# Editing a nanobody against a rhodanese domain-containing protein

The target, a rhodanese domain-containing protein from Campylobacterota: MKIIAFILMLAVVASAGKYDKVKITPDMPYIYVYHKGKAVKVHRIQNTKHKLSGEYAKIYRPGKDIQPIKTHKDIQTIGEVEVLQFMSKKGNKKKGLLVDLRPKKVYKKESIPSAVNIPYETKDNKVKIKKILKILGAKRKSDGSLDTSRALDIAFYCDGLWSEKSPEFIKTFLDLGYPAEKILYYRGGMQMWKILGFTTVTNK

The starting binder, a nanobody of 116 residues: EVKLVESGGGLVQPGGSLRLSCAASGSDFILMIMGWYRQTPGKQRDLVADIIVLGGANYGDSVKGRFTISRDNTKNTVYLQMNSLKPEDTAVYYCYGDNPDDKKYWGQGTQVTVSS

Predicted starting complex, target first:
Amino acid sequence: MKIIAFILMLAVVASAGKYDKVKITPDMPYIYVYHKGKAVKVHRIQNTKHKLSGEYAKIYRPGKDIQPIKTHKDIQTIGEVEVLQFMSKKGNKKKGLLVDLRPKKVYKKESIPSAVNIPYETKDNKVKIKKILKILGAKRKSDGSLDTSRALDIAFYCDGLWSEKSPEFIKTFLDLGYPAEKILYYRGGMQMWKILGFTTVTNK
Amino acid sequence: EVKLVESGGGLVQPGGSLRLSCAASGSDFILMIMGWYRQTPGKQRDLVADIIVLGGANYGDSVKGRFTISRDNTKNTVYLQMNSLKPEDTAVYYCYGDNPDDKKYWGQGTQVTVSS
């Protein structure tokens, strides 16, 4: 009796994510990513009565326009399925990085798993932005050219469709010589992530 | 403020191995470039290896193929595995960290001695 109950309880825990009723897609019900070295399951909220609240429940943004799907001719815009594939394929193999451009305070409260924070205003600090390029594997050589042999694939996101911050940050990276083919624009951002009920993490 | 603490140095015979560790305390470890320099008396510090946010590594020419740098972001620690050690590897090894705020941090150093 107790041994059988123990085995059933362990089997239920081990398979809980496999049997999610609310799936990302039929063929991809969830993924695992690494956030600060720890495995995090990314899936949809299973409570179907869950409701959005706070900033990301607001549809309208005074004075803000919806950003174009194609922001720069050489930059791929990705949606939620593609960013999940990026995270699981490139991110987990340490070949790509998801970058949150929101303010540090907002990132600390809640972010997409595996994302690191590079606040948008960093683009205006020439010393910091050069250091960020180096951290991402693109080092300025003595002749002024950019060594991209270690450059990561990067997916940028911000608050959502109305945020100009990712397109502007991408333009700064392009102007500094970062390879366009290594940059992805996750246009839906935090708002669409939350609308779809995907897992988030705290970064305290 | 970031504090770096090295460990794992010591005396080893030629051809031997050592593993250095550097534990970082403070904020922002994941966006730091972490690495190791070494210094012999009367000489400048030389780059041994560095490692960026997702593990992309760079090595000094004299250590390529013998040394491996790695990082554990859950423990805020960087490691240097040193194999096939030579007497020329004898030095004080310093952990360093370099962050987006253009501030470099140095450990106190750990002695590695390779002799018969």
């Amino acid at each position: 009796m107790k041994i059988i109950a123990f085995i059933l309880m362990l089997a239920v825990v081990a398979s809980a994510g496999k049997y999610d009723k609310v799936k990302i897609t039929p063929d991809m019900p969830y993924i695992y990513v690494y956030h600060k070295g720890k495995a995090v399951k990314v899936h949809r909220i299973q409570n179907t009565k869950h409701k959005l609240s706070g900033e990301y429940a607001k549809i309208y943004r005074p004075g803000k326009d919806i950003q174009p799907i194609k922001t720069h001719k050489d930059i791929q815009t990705i949606g939620e399925v593609e960013v999940l594939q990026f995270m699981s394929k490139k991110g987990n193999k340490k070949k790509g990085l998801l970058v949150d451009l929101r303010p540090k305070k907002v990132y600390k409260k809640e972010s997409i798993p595996s994302a690191v924070n590079i606040p948008y205003e960093t683009k205006d600090n020439k010393v910091k932005i050069k250091k960020i390029l180096k951290i991402l594997g693109a080092k300025r050589k003595s002749d002024g050219s950019l060594d991209t042999s270690r450059a990561l694939d990067i997916a940028f996101y911000c608050d959502g469709l109305w945020s100009e911050k990712s397109p502007e940050f991408i333009k700064t990276f392009l102007d500094l010589g970062y390879p366009a083919e290594k940059i992805l624009y996750y246009r839906g951002g935090m708002q669409m992530w939350k609308i779809l009920g995907f897992t988030t993490v705290t970064n305290k | 403020e970031v504090k770096l603490v090295e460990s794992g140095g010591g005396l080893v015979q030629p051809g031997g191995s050592l593993r250095l560790s550097c534990a970082a305390s403070g904020s922002d470890f994941i966006l730091m470039i972490m690495g190791w320099y070494r210094q012999t008396p009367g000489k400048q510090r030389d780059l041994v290896a560095d490692i960026i946010v997702l593990g992309g590594a760079n090595y000094g020419d004299s250590v390529k193929g013998r040394f491996t740098i790695s990082r554990d972001n859950t423990k805020n620690t960087v490691y240097l595995q040193m194999n096939s050690l030579k007497p020329e590897d004898t030095a004080v090894y310093y952990c360093y960290g370099d962050n987006p705020d253009d501030k470099k941090y140095w450990g106190q150093g750990t002695q590695v001695t390779v002799s018969s």

The site combines a target helix bearing Lys128, Lys131, Ile132, Lys134 and Ile135, a strand bearing Val116, and nearby loops with Lys94, Arg150 and Leu152. The nanobody's binding loops share this surface: CDR3 meets the helix, CDR1 the helix and strand, and CDR2 the helix and loops. Residues are numbered sequentially along each chain, not by an antibody scheme.

Every structure and outcome here is computed, and none is measured. Edits are always to the binder, and each design is compared with the parent sequence, the best one so far.

## 1. Asp50 to Asn, Asp101 to Arg

Asp50 in CDR2 has no steady target contact, while Asp101 in CDR3 forms a salt bridge with the target's Lys128. What happens when both acids are replaced?

The design is predicted to bind far worse and has no reliable pose. Arginine would put a positive charge beside Lys128, a plausible cause, though Asn50 may contribute.

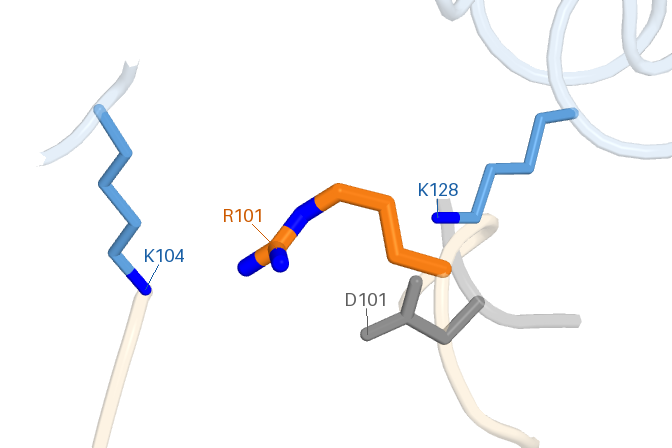
Asp101 to Arg, laid onto the earlier pose near target Lys104 and Lys128, with the old side chain gray, the new one orange and target residues blue. Dashes in these pictures mark polar contacts in a single prediction; the text goes by what most predictions agree on, which may be fewer bonds.

## 2. Ile33 to Thr

Ile33 in CDR1 rests against the target's Lys134 and Ile135. What does a smaller, more polar branched residue do here?

The calculation strongly disfavors it. It cannot place the binder with confidence, so there are no new contacts to explain the result.

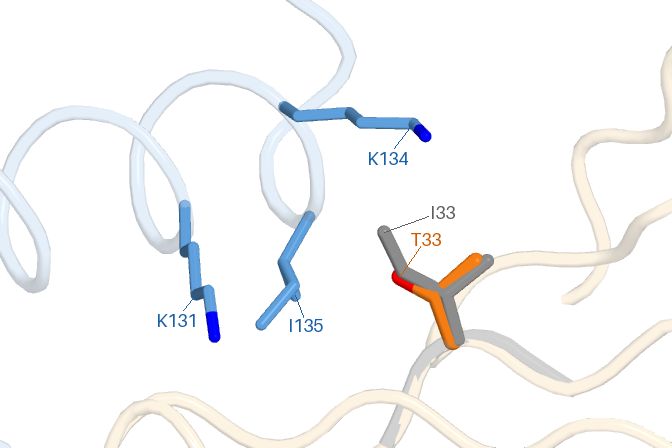
Ile33 to Thr, with target Lys131, Lys134 and Ile135.

## 3. Ile52 to Phe

Ile52 in CDR2 also leans on the target's Ile135. How does an aromatic ring compare?

The edit is predicted to weaken binding greatly, again leaving no dependable pose. Both residues are hydrophobic, so the ring's size or shape may be the difficulty.

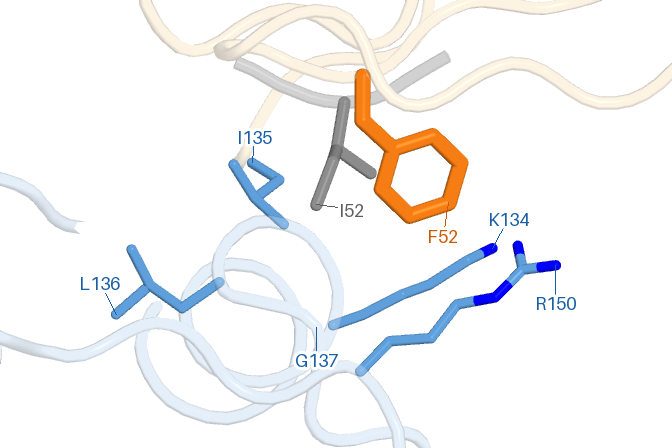
Ile52 to Phe, with target Lys134, Ile135 and Arg150.

## 4. Ile30 to Leu, Leu54 to Ser, Pro100 to Ile

Ile30 in CDR1 touches the target's Val116. Leu54 in CDR2 meets Lys94, Gly96, Leu97 and Leu152, and Pro100 in CDR3 covers Ile132 and Ile135. What comes of changing all three loops?

This design is predicted to bind better and becomes the parent sequence. Leu30 adds Lys94, Ser54 keeps only Leu152, and Ile100 retains proline's partners. Binder Leu31 gains target Ile118 and binder Asn73 gains Lys94, while binder Val53 leaves Ile135. CDR1 may sit better along the strand, but no single edit can be credited.

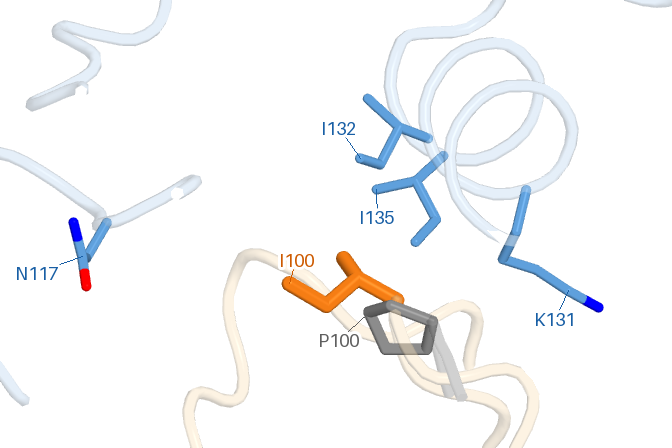
Pro100 to Ile, with target Lys131, Ile132 and Ile135.

## 5. Ser54 to Val

Ser54 lies against the target's Leu152. Does it matter whether this side chain is polar or hydrophobic?

Predicted binding is about the same, and serine stays. Valine keeps the Leu152 contact, while binder Ile100 loses Ile135. In this parent sequence, either small residue seems to serve.

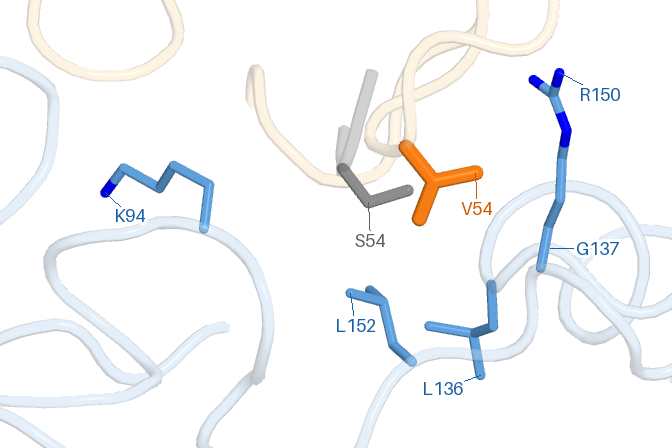
Ser54 to Val, with target Lys94, Arg150 and Leu152.

## 6. Leu30 to Asn, Ile52 to Phe, Gly56 to Lys

Leu30 contacts the target's Lys94 and Val116, Ile52 contacts Ile135, and Gly56 in CDR2 grazes Arg150. How does this combination fare?

The calculation disfavors it. Asn30 only brushes its neighbors, Phe52 moves to Lys134, and Lys56 lies against the similarly charged Arg150. Lost hydrophobic packing and charge repulsion could both outweigh a new backbone hydrogen bond between binder Asn99 and target Lys131.

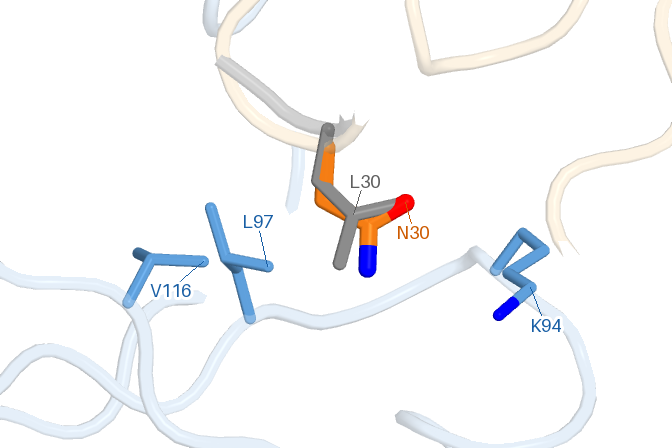
Leu30 to Asn, with target Lys94, Leu97 and Val116.

## 7. Leu30 to Arg, Ser54 to Thr, Asp102 to Trp

Leu30 meets the target's Lys94 and Val116, Ser54 meets Leu152, and Asp102 in CDR3 pairs with Lys131. What do three larger side chains bring?

The design is predicted to bind much worse. Arg30 reaches Leu97 and the Ser114 backbone, Thr54 keeps Leu152, and Trp102 lies on Val127 and Lys128. The Lys131 bridge from position 102 disappears, as does binder Asp101's bridge to Lys128. Packing probably cannot make up for the lost charge pairing.

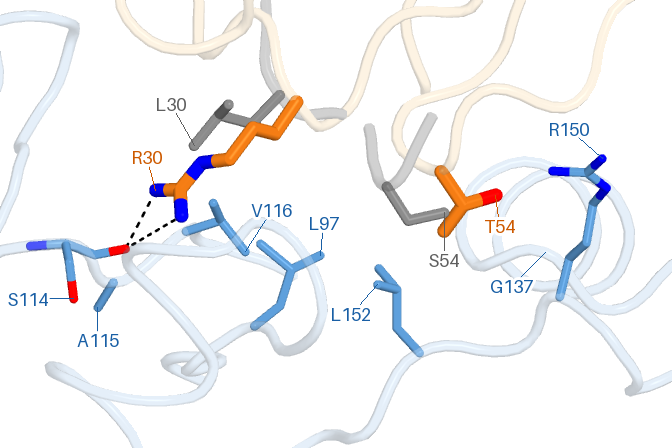
Leu30 to Arg and Ser54 to Thr, with target Leu97, Ser114, Val116 and Leu152.

## 8. Asn99 to Asp

Asn99 in CDR3 makes only glancing contact with the target's Lys131 and Ile135. What is the effect of giving it a negative charge?

The edit is predicted to strengthen binding and is carried forward. Asp99 touches the same residues just as lightly, so contacts do not explain the gain. Longer-range attraction to the lysine-rich helix is a reasonable guess.

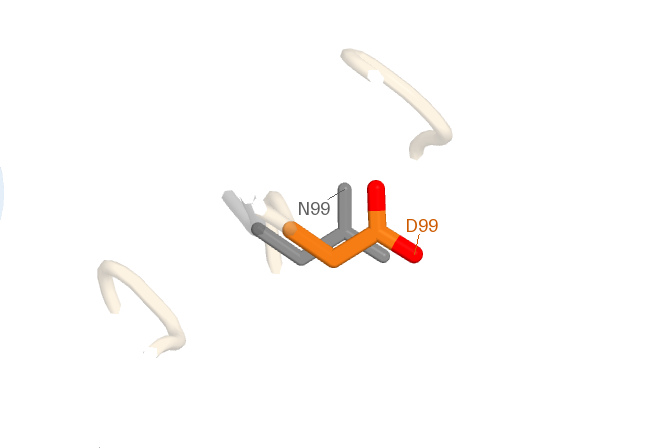
Asn99 to Asp, with no target residue close enough to be drawn.

## 9. Leu30 to Arg

Leu30 now rests on the target's Val116. How does arginine behave as the only edit?

It is predicted to weaken binding. Arg30 keeps Val116 and hydrogen-bonds to the Ser114 backbone, and binder Arg71 gains a backbone hydrogen bond with target Lys94. Those bonds may not repay the cost of bringing a charge onto a hydrophobic patch amid lysines.

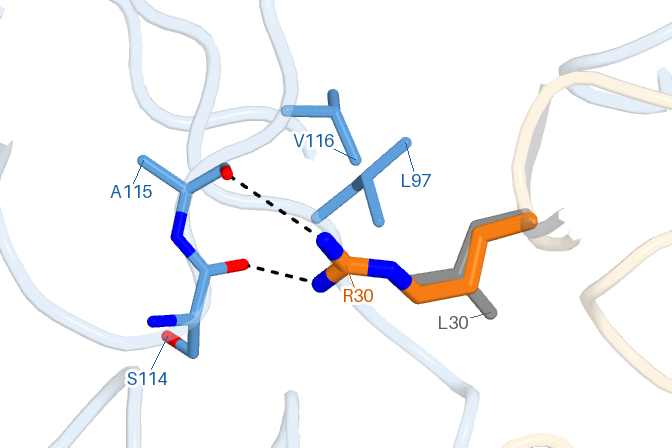
Leu30 to Arg, with target Leu97, Ser114 and Val116.

## 10. Ile33 to Tyr

Ile33 sits against the target's Lys134 and Ile135. What changes with a large aromatic side chain?

The design is predicted to bind worse. Tyr33 keeps both partners and binder Asp99 gains a backbone hydrogen bond with Lys131, but binder Ile100 loses Ile135. The rigid ring may disturb how the loops fit around the helix.

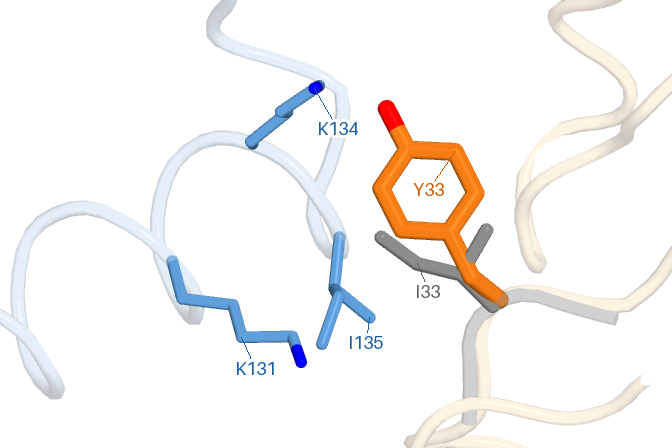
Ile33 to Tyr, with target Lys131, Lys134 and Ile135.

## 11. Ile52 to Leu, Ala57 to Thr

Ile52 touches the target's Ile135, while Ala57, also in CDR2, has no lasting contact. What follows from these modest changes?

The calculation favors them, and both enter the parent sequence. Leu52 spans Lys134 and Ile135, and Thr57 still makes no steady contact. Binder Val53 regains Ile135, while Ser54 meets Leu136 and hydrogen-bonds to the Ile135 backbone. Although binder Ile33 loses Lys134 and Ile100 loses Ile135, CDR2 seems to settle more closely on the helix end. Either edit could be responsible.

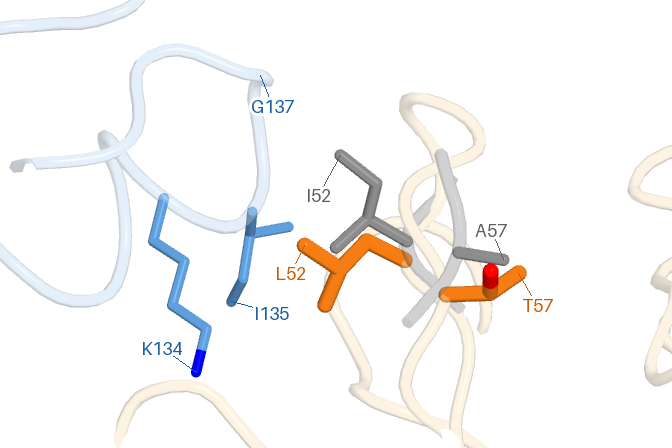
Ile52 to Leu and Ala57 to Thr, with target Lys134, Ile135 and Gly137.

## 12. Ser27 to Val, Ile33 to Tyr

Ser27 in CDR1 skims the target's Lys36, and Ile33 now touches Ile135. How does this pair perform alongside the revised CDR2?

Predicted binding is far worse. Val27 remains peripheral, Tyr33 contacts Lys131 and Ile135, and binder Ser54 loses Leu136. New contacts elsewhere, including a bridge from binder Asp101 to the target's Lys104, do not rescue it. Tyrosine is the likelier cause, given its earlier result alone.

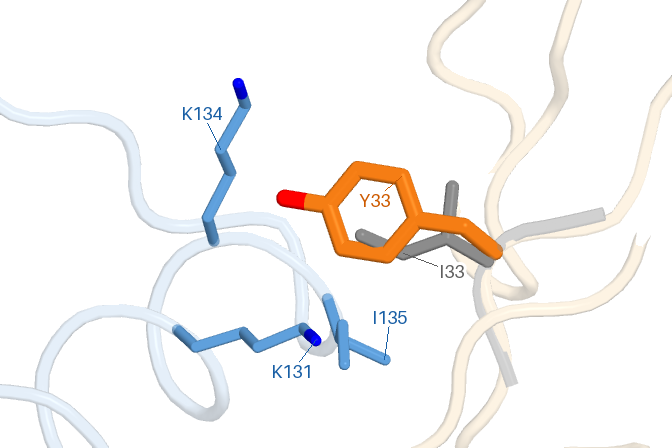
Ile33 to Tyr, with target Lys131, Lys134 and Ile135.

## 13. Ser54 to Gly, Ile100 to Phe

Ser54 now hydrogen-bonds to the backbone of the target's Ile135 and Gly137 and touches Leu136 and Leu152. Ile100 rests on Ile132. What if one shrinks while the other grows?

The design is predicted to bind worse. Gly54 only grazes Lys94 and Leu152, Phe100 keeps Ile132, and binder Leu52 loses Ile135. Losing the serine hydroxyl is a likely cost, even though binder Asp28 gains a bridge to target Lys36.

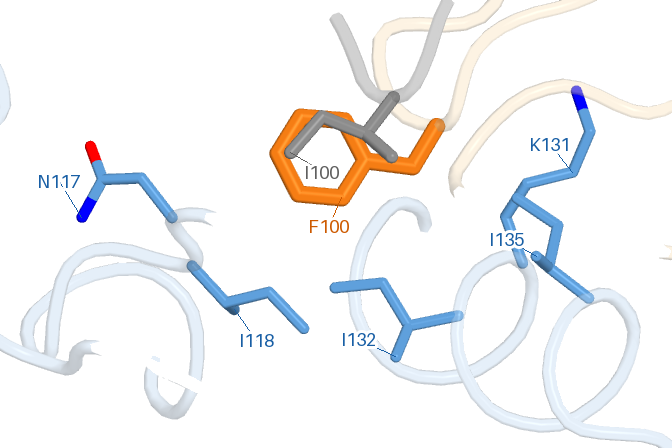
Ile100 to Phe, with target Ile118, Ile132 and Ile135.

## 14. Asp98 to Asn

Asp98 in CDR3 forms a salt bridge with the target's Lys131. How much does its charge matter?

The calculation finds little difference, and aspartate stays. Asn98 hydrogen-bonds to the same lysine, and the binder's own Lys104 no longer sits near that like charge. With binder Asp102 also available to Lys131, a neutral partner seems sufficient here.

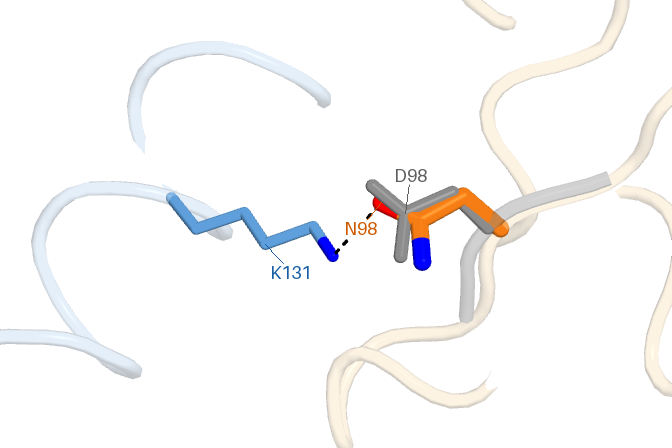
Asp98 to Asn, with target Lys131.

## 15. Ser54 to Leu, Asp98 to Glu

Ser54 bonds to the target backbone at the helix end, and Asp98 pairs with Lys131. How do longer side chains compare?

Together they are predicted to weaken binding sharply. Glu98 preserves the salt bridge, but Leu54 trades serine's contacts for Arg150. Binder Leu30 moves from Val116 to Leu97, Leu52 loses Ile135, and Thr74 loses Tyr34. The starting design accommodated Leu54, but the revised CDR2 may lack room for it.

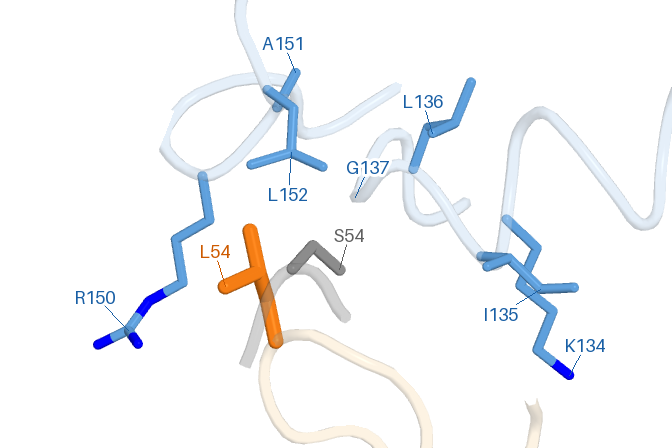
Ser54 to Leu, with target Ile135, Gly137, Arg150 and Leu152.

## 16. Ile33 to Lys

Ile33 touches the target's Ile135, close to the helix lysines. What does a flexible, positively charged residue do there?

Predicted binding is essentially unchanged, and isoleucine stays. Lys33 makes no steady target contact, so this packing appears dispensable in the present parent sequence. Lysine may bend away where tyrosine cannot, though that does not explain the earlier threonine result.

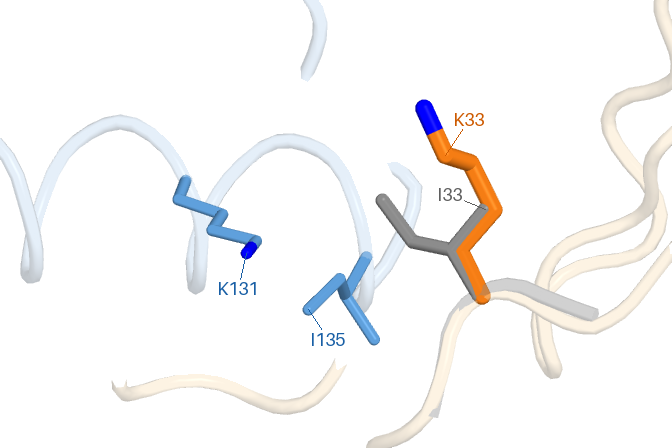
Ile33 to Lys, with target Lys131 and Ile135.

## 17. Ser54 to Val, Asp99 to Lys, Lys104 to Tyr

Ser54 bonds to the helix end, Asp99 has a backbone hydrogen bond with the target's Lys131, and binder Lys104 in CDR3 lies near that same lysine. What is the net effect of these edits?

The calculation strongly disfavors them, and the pose shifts. Val54 touches Lys94 and Leu152 without serine's hydrogen bonds, Lys99 keeps the backbone bond, and Tyr104 brushes Lys134. Binder Leu30 and Leu31 lose Val116 and Ile118, respectively. The charge reversal at 99 may hurt, as may valine, which was tolerated before Ser54 had formed its bonds.

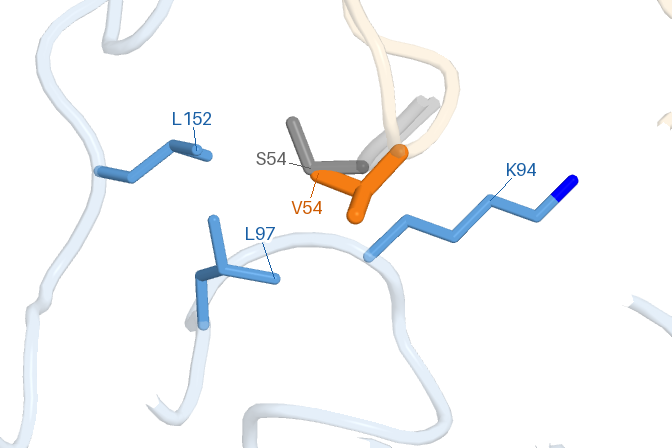
Ser54 to Val, with the old binder laid onto the new pose near target Lys94, Leu97 and Leu152.

## 18. Asp28 to Ile, Leu52 to Val, Asp102 to Tyr

Asp28 in CDR1 touches the target's Val116 and hydrogen-bonds to the Asn117 backbone. Leu52 spans Lys134 and Ile135, and Asp102 pairs with Lys131. Where does this set of edits lead?

The design is predicted to bind worse. Ile28 has no steady contact, and Val52 keeps only Ile135. Tyr102 lies on Val127 and Lys131 and bonds to the Val127 backbone, but cannot form a salt bridge. Each edit gives something up, so the cost may be shared.

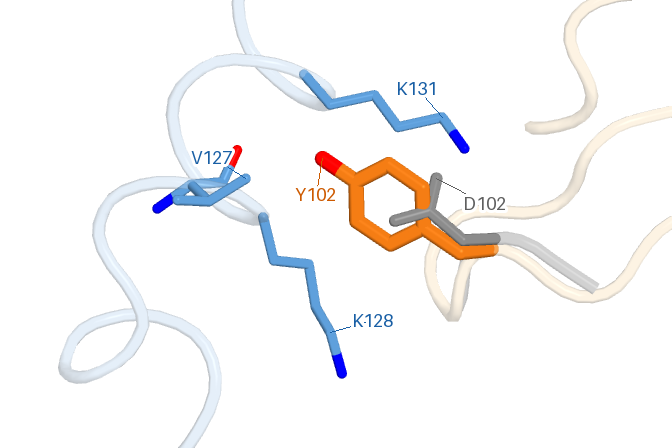
Asp102 to Tyr, with target Val127, Lys128 and Lys131.

## What this target wants from a binder

The best sequence overall is design 11: EVKLVESGGGLVQPGGSLRLSCAASGSDFLLMIMGWYRQTPGKQRDLVADILVSGGTNYGDSVKGRFTISRDNTKNTVYLQMNSLKPEDTAVYYCYGDDIDDKKYWGQGTQVTVSS

It carries Leu30, Leu52, Ser54, Thr57, Asp99 and Ile100. It is predicted to bind far better than the starting design, with a confidently modelled interface.

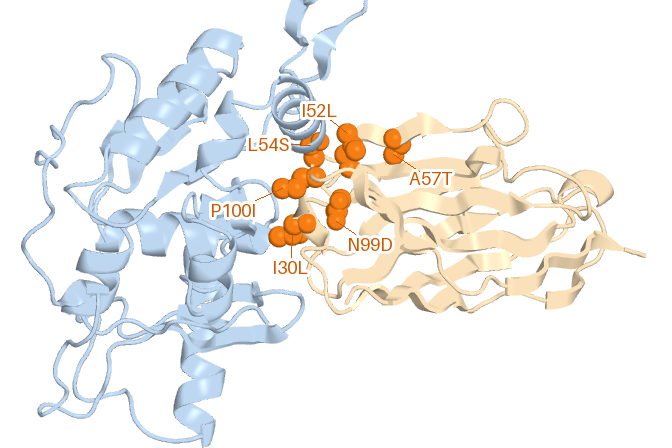
The whole final complex, with the target pale blue, the binder pale orange and side chains that differ from the start as orange spheres.

The predictions favor an acidic CDR3 facing the helix lysines. Binder Asp101 pairs with target Lys128, Asp98 and Asp102 pair with Lys131, and aspartate beats asparagine at 99. Position 98 also accepts asparagine.

They favor aliphatic side chains on the hydrophobic patches: binder Leu30 and Leu31 on the strand carrying Val116 and Ile118, Leu52 and Val53 on Ile135, and Ile100 on Ile132. Position 33 accepts isoleucine or lysine. Small polar residues complete the fit by bonding to the target backbone, Ser54 at Ile135 and Gly137 and Asp28 at Asn117.

The calculations argue against arginine at 30, threonine or tyrosine at 33, and phenylalanine at 52. On less direct evidence, from combined edits, they also discourage positive charges at 56, 99 and 101, aromatic rings at 102, and replacing Ser54 once its hydrogen bonds have formed.